Single substitutions in a nanobody designed against a putative Flavobacteriaceae endonuclease

Target sequence: MPYVYILSNPRRTTLYINFTQDIDTCLAAHRAGTESPFTKKYILVHLIYFEPFEKIETAQARARQLKNWHRAWKWNLIMAANPKLRALSTTDAEPSSASQPYTL

Starting nanobody sequence: EVQLAESGGGLVEPGGSLRLSCAASGRISDFNYVGWGRQAPGKQRELVATITSSGLRLYVDSVKGRFTISRDNAKNTVYLQMNSLKPEDTAVYYCNALKTLGLSGVIHSWGQGTQVTVSS

Predicted starting complex, target first:
């Protein structure tokens, strides 16, 4: 699924805006320092905002639009949804349902 | 134009559980994501959990492993299962929904809230 996403550094002074077809893989690559030299250099690894899309072309156009916004407007967009700028993440654990044989 | 109505709040002991429900007047599958926020007295509203139209679930760190967001599109309802509740979880909990309008921006809709109180 396509997403527009916004990353920030721990001090919340810098924004990185981009789009992806696979947000889980993309976020993991940013955390590993393998997706972007810019996000690696400035430690932009905290997801603070996202928008899902049906089409990658719309996500790309939206990301370009947001990059061109005034800095204050970007922060206002994020804080309307996430006022405390909390980092969002998935849970890592999924229970395995692979056979647990009956053994009593 | 979507109306959101929360229920399931109440008073619970520390370590207890509650399940919040959010009924929507529109189809929740039409929103890009739905979720939950909360507001303690005298504090800003904060995000708690979201679930996207594709089923991706995202949480803030303070609730990971304790809270589970889910949805039932047939019942047009979003749930928040809250386990291992702490006094710090005391807040009004709001259901929310986000719809992107492509390049025209986004619409956030919020419910009226349901009170959750965790105290002995």

The site centred on the target's strand residues Y3 and F50 to P52, flanked by helical A61, R62 and Q65 and by the stretch from A81 to T91. The nanobody engaged it through all three CDRs and several framework residues. Numbering is sequential along each chain rather than by an antibody scheme. All structures and binding effects described here were computed, not measured. Each variant carried one binder substitution and was compared with the current lead, initially the starting design.

T100D, in CDR3, appeared to impair predicted binding severely. The threonine had rested against the target's F53, whereas the variant could not be placed reliably on the target. A negative charge may be unwelcome beside that aromatic ring and the target's acidic E51.

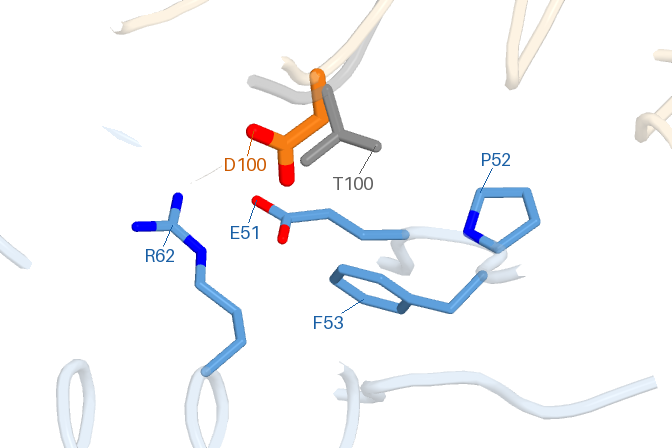
T100D laid onto the earlier design's pose near target E51, P52, F53 and R62, with the old side chain gray, the new one orange and target residues blue. Here and below, any dashes link polar atoms that lie close in one sampled model; the text goes by what most predictions agree on, which may be fewer bonds.

Taken alone, the V106F variant was predicted to bind far less tightly than the current lead. This CDR3 valine had lain against the target's E51, and phenylalanine left no dependable binding mode. The ring was probably too large for the space.

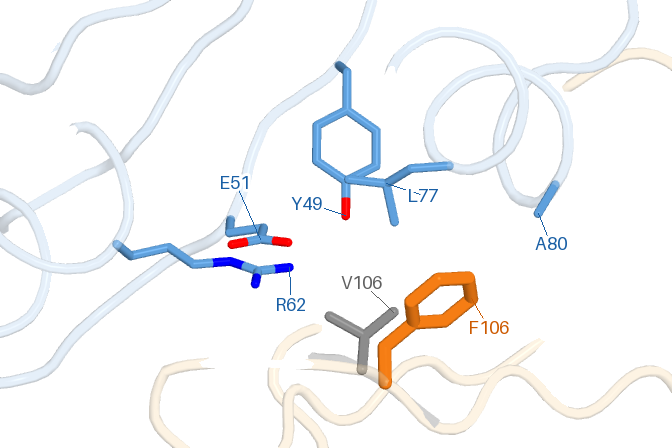
V106F with target Y49, E51, R62, L77 and A80.

Within CDR2, the T52W change sharply decreased computed affinity. The threonine had hydrogen-bonded to the target's Y3 and packed against both Y3 and F50. No convincing complex emerged with tryptophan, which removed the hydroxyl and presumably crowded the two target rings.

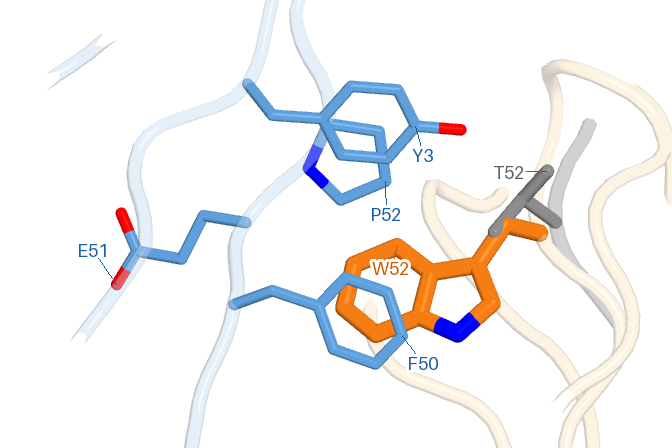
T52W laid onto the earlier design's pose near target Y3, F50, E51 and P52.

T100Y appeared to weaken modelled binding greatly. Tyrosine could in principle stack on the target's F53, which the threonine had touched, but the variant found no settled position. This suggested limited room at binder position 100.

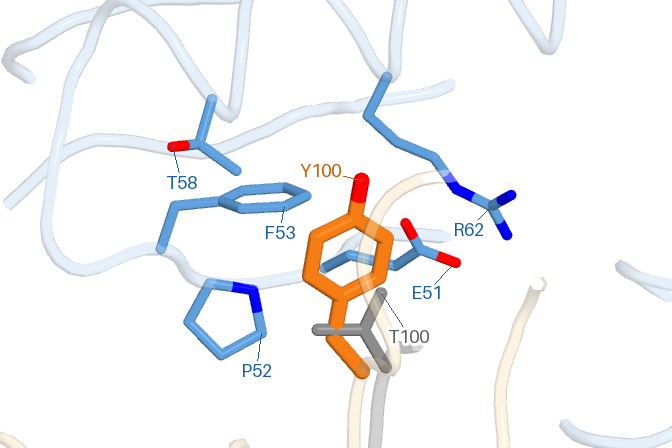
T100Y with target E51, P52, F53, T58 and R62.

On its own, the N32S variant in CDR1 was expected to bind far more tightly than the current lead. Asparagine had packed on the target's P52 and hydrogen-bonded to its backbone. Serine kept only the packing, while the binder's T100 gained contact with target E51 and, in this design, also hydrogen-bonded to the P52 backbone. The shorter side chain may have let CDR3 settle against the strand. N32S was carried forward.

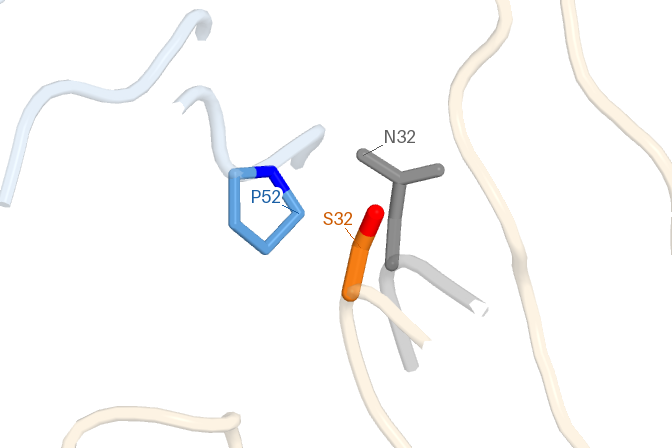
N32S with target P52.

Within CDR3, the L103F change greatly reduced predicted affinity. Leucine had packed against the target's A61, R62 and Q65, with a hydrogen bond from its backbone to Q65. The variant had no reliable placement, perhaps because a rigid ring fitted this helical surface poorly.

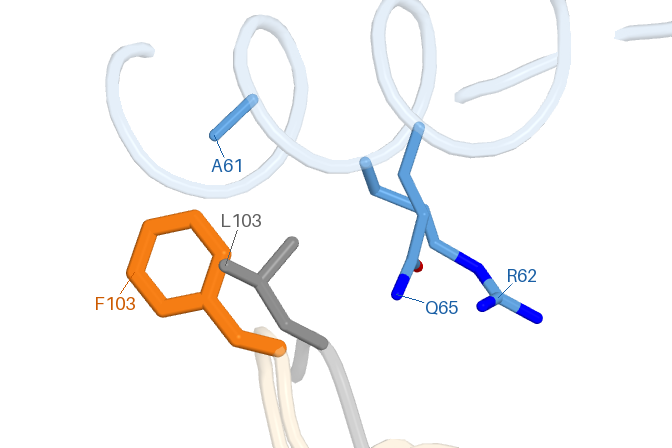
L103F with target A61, R62 and Q65.

L103G appeared to impair computed binding severely as well, and gave no credible complex. Glycine could still have offered a backbone hydrogen bond to the target's Q65, but it removed the side chain that covered the helix and probably loosened the loop.

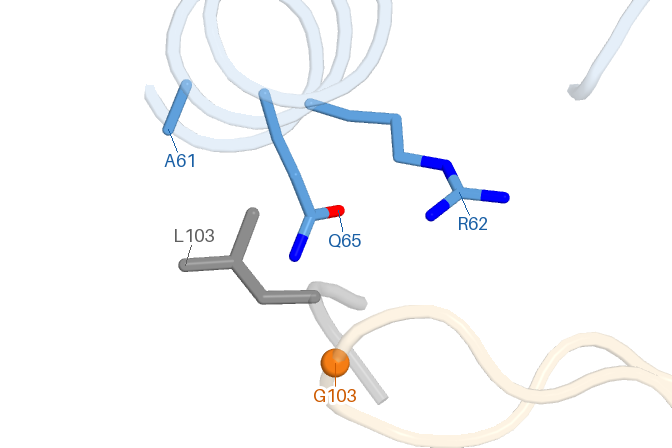
L103G with target A61, R62 and Q65.

Taken alone, the Y59M variant in CDR2 was predicted to bind about as tightly as the current lead. Like tyrosine, methionine made a backbone-to-backbone hydrogen bond with the target's S89 and packed on T91. Binder R57 gained contact with target T91 and binder D61 a hydrogen bond to target S89, while binder L47 lost contact with target L88. The preserved backbone bond may explain the tolerance, and the lead was unchanged.

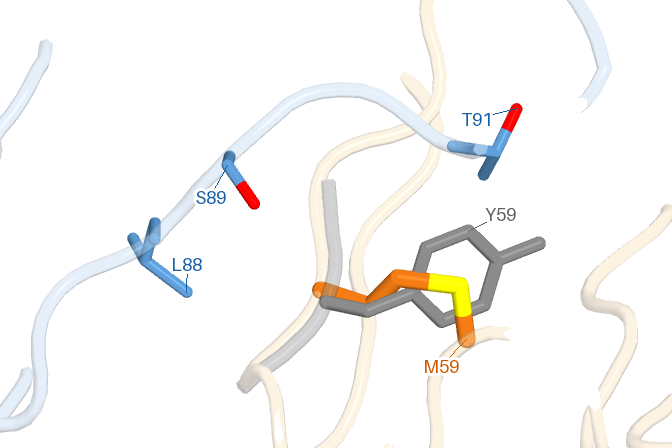
Y59M with target L88, S89 and T91.

Within the binder, the T100E change caused a large drop in modelled affinity. In the current lead, threonine packed on the target's E51 and P52 and hydrogen-bonded to the P52 backbone. Glutamate, like aspartate, left the binding mode unresolved, consistent with repulsion from target E51.

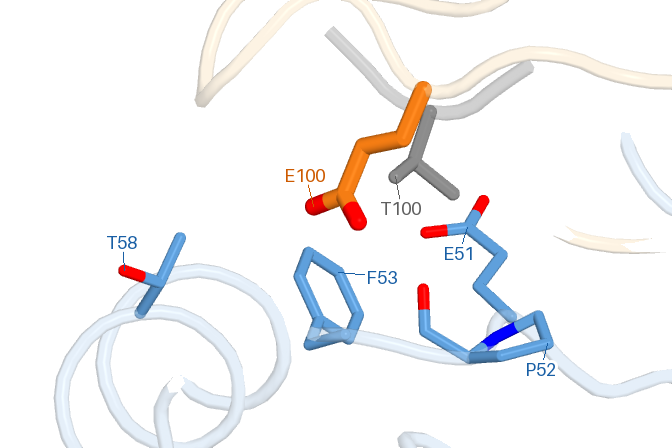
T100E laid onto the earlier design's pose near target E51, P52, F53 and T58.

L56N, in CDR2, appeared to weaken predicted binding markedly. Leucine had lain against the target's Y3, and the variant could not be positioned with confidence. An amide of similar size was probably a poor replacement for nonpolar cover on that ring.

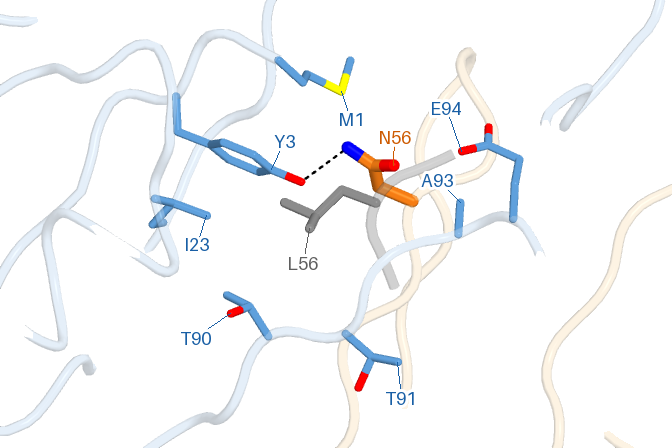
L56N with target M1, Y3, I23, T90, T91, A93 and E94.

By itself, the T100P variant was expected to bind much less tightly than the current lead. Proline only grazed the target's E51 and P52, the hydrogen bond to P52 disappeared, and binder Y33 also lost contact with that residue. Proline cannot donate a hydrogen bond and restricts the backbone, either of which could have contributed.

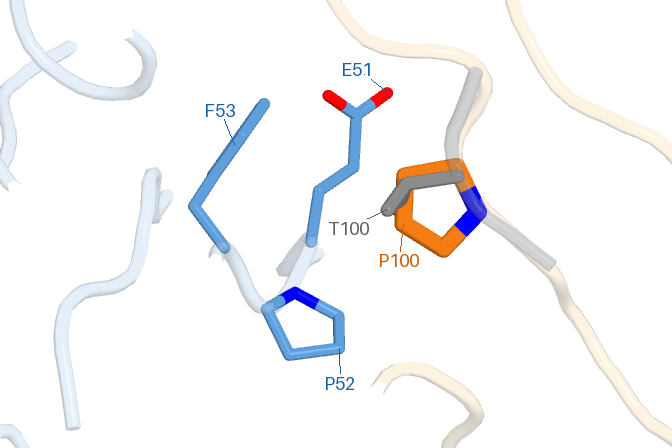
T100P with target E51, P52 and F53.

Within CDR2, the R57A change left computed affinity essentially unaltered. Arginine and alanine both made only marginal contact with the target's S89 and T90, so the long, charged side chain evidently contributed little. The substitution was not retained.

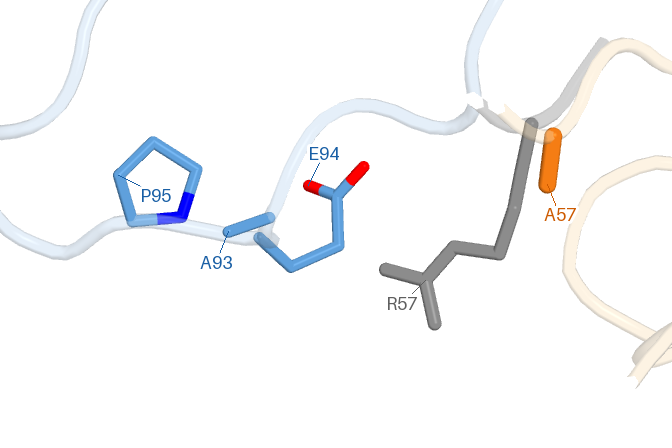
R57A with target A93, E94 and P95.

L103P appeared to impair modelled binding substantially. Proline touched the target's T58 and A61 but gave up the packing on R62 and Q65 and the hydrogen bond to Q65. Binder Q44 also lost contact with target K84. Together with the phenylalanine and glycine variants, this suggested that the helix needed leucine's particular reach and shape.

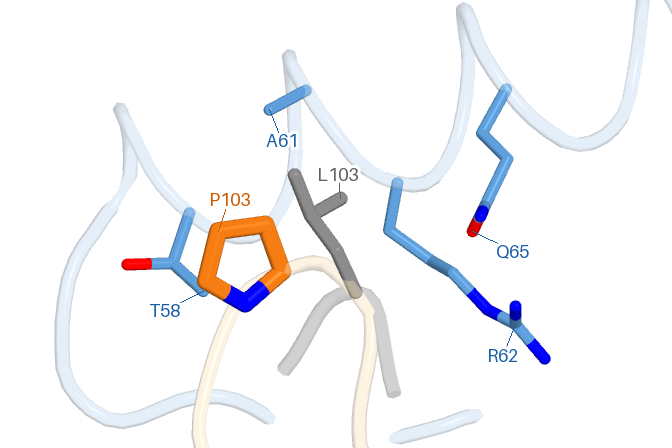
L103P with target T58, A61, R62 and Q65.

Taken alone, the T100N variant was predicted to bind roughly as tightly as the current lead. Asparagine kept the hydrogen bond to the target's P52 backbone and packed on F53 in place of E51 and P52, while binder Q44 gained contact with target P83. A small, neutral hydrogen-bond donor therefore seemed to be the requirement, which the acidic, bulky and proline replacements had not met. Threonine stayed in the lead.

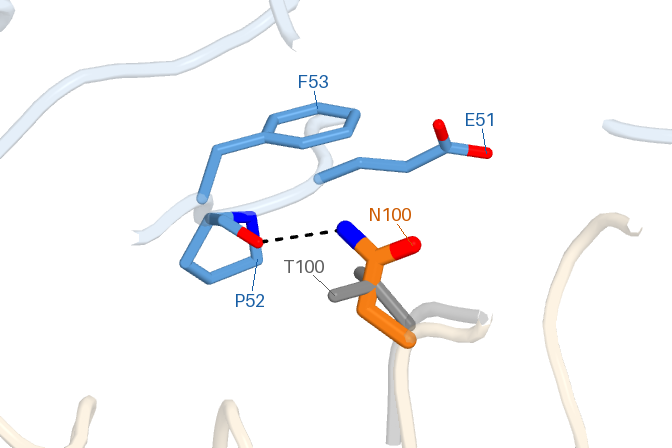
T100N with target E51, P52 and F53.

Within CDR1, the F31L change increased predicted affinity. Neither phenylalanine nor leucine touched the target consistently, so the contacts did not explain the gain, although an effect on loop shape was possible. F31L joined N32S in the current lead.

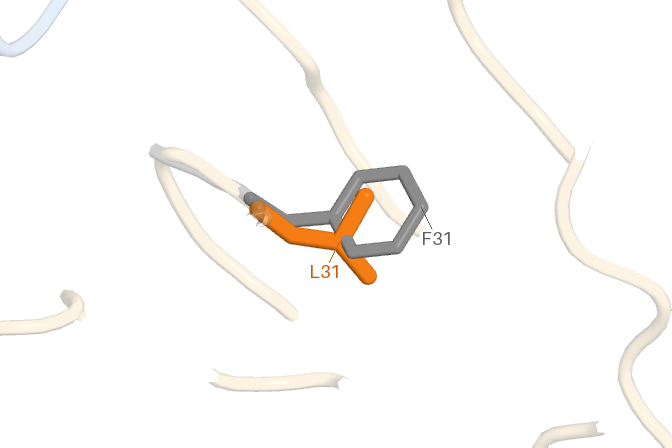
F31L, with no target residue close enough to be drawn.

L56E appeared to reduce computed binding drastically. Leucine's packing on the target's Y3 gave way to a complex with no trustworthy arrangement. As with asparagine, a polar group probably suited the ring poorly, and the target's nearby D24 may have added charge repulsion.

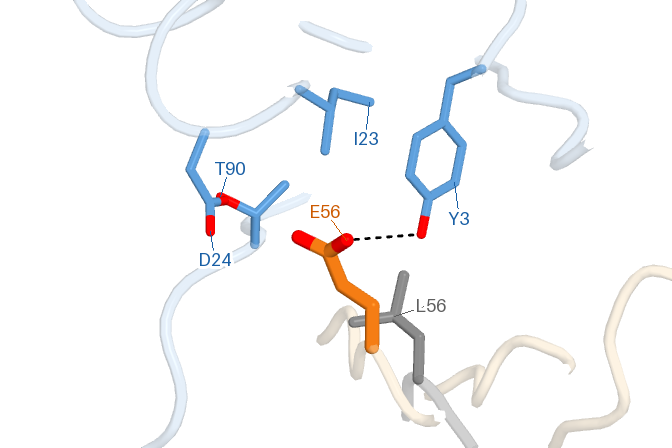
L56E with target Y3, I23, D24 and T90.

On its own, the Y59Q variant was expected to bind about as tightly as the current lead. Glutamine preserved the backbone hydrogen bond to the target's S89 and the packing on T91, although binder K64 lost its hydrogen bonds to target S89 and the T90 backbone. This again suggested that position 59 acted mainly through its backbone. Tyrosine was kept.

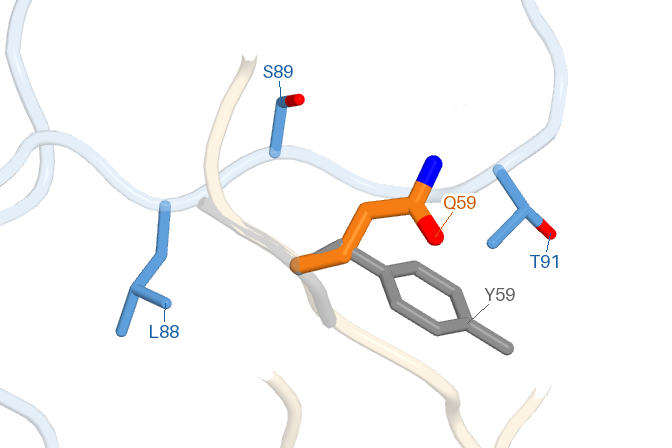
Y59Q with target L88, S89 and T91.

Within CDR3, the H108F change increased modelled affinity. Histidine had touched only the target's A81, whereas phenylalanine covered both A80 and A81. Binder T50 also gained packing on target F50, and binder K64 on target S89. A nonpolar ring plausibly matched the two alanine methyl groups better than a polar imidazole. H108F was carried forward.

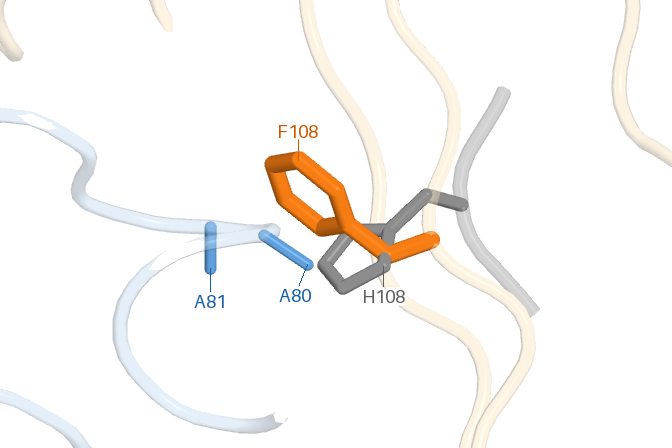
H108F with target A80 and A81.

The best design overall combined F31L, N32S and H108F. It had a confidently modelled interface and was predicted to bind far better than the starting nanobody.

Final nanobody sequence: EVQLAESGGGLVEPGGSLRLSCAASGRISDLSYVGWGRQAPGKQRELVATITSSGLRLYVDSVKGRFTISRDNAKNTVYLQMNSLKPEDTAVYYCNALKTLGLSGVIFSWGQGTQVTVSS

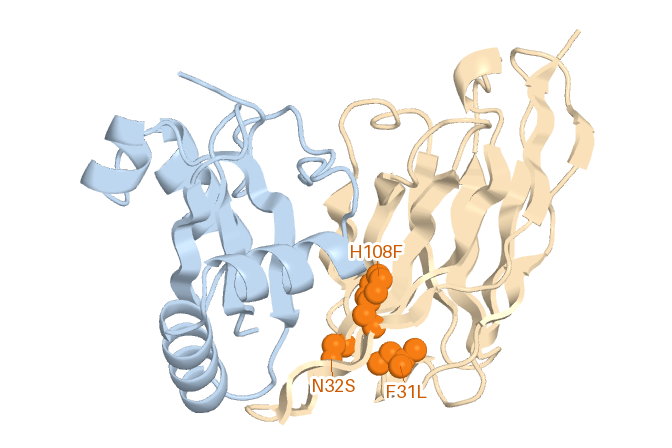
The whole final complex, with the target pale blue, the binder pale orange and the side chains that differ from the start shown as orange spheres.

For this target, the predictions favored compact binder residues along the strand: serine at 32 against target P52, threonine or asparagine at 100 to hydrogen-bond with the P52 backbone, valine at 106 against target E51, and threonine at 52 against target Y3 and F50. They favored nonpolar side chains on the flanks, with leucine at 56 on target Y3, leucine at 103 on target A61, R62 and Q65, and phenylalanine at 108 on target A80 and A81. Leucine was also preferred at binder position 31, for reasons the contacts did not reveal.

Binder position 57 tolerated alanine, and 59 accepted methionine or glutamine with its backbone bond to target S89 intact. Framework contacts, including the salt bridge from binder E46 to target R86, were present in the final design but were not tested by substitution. The predictions disfavored large aromatic residues at binder positions 52, 100, 103 and 106, acids at 56 and 100, asparagine at 56, proline at 100 and 103, and glycine at 103.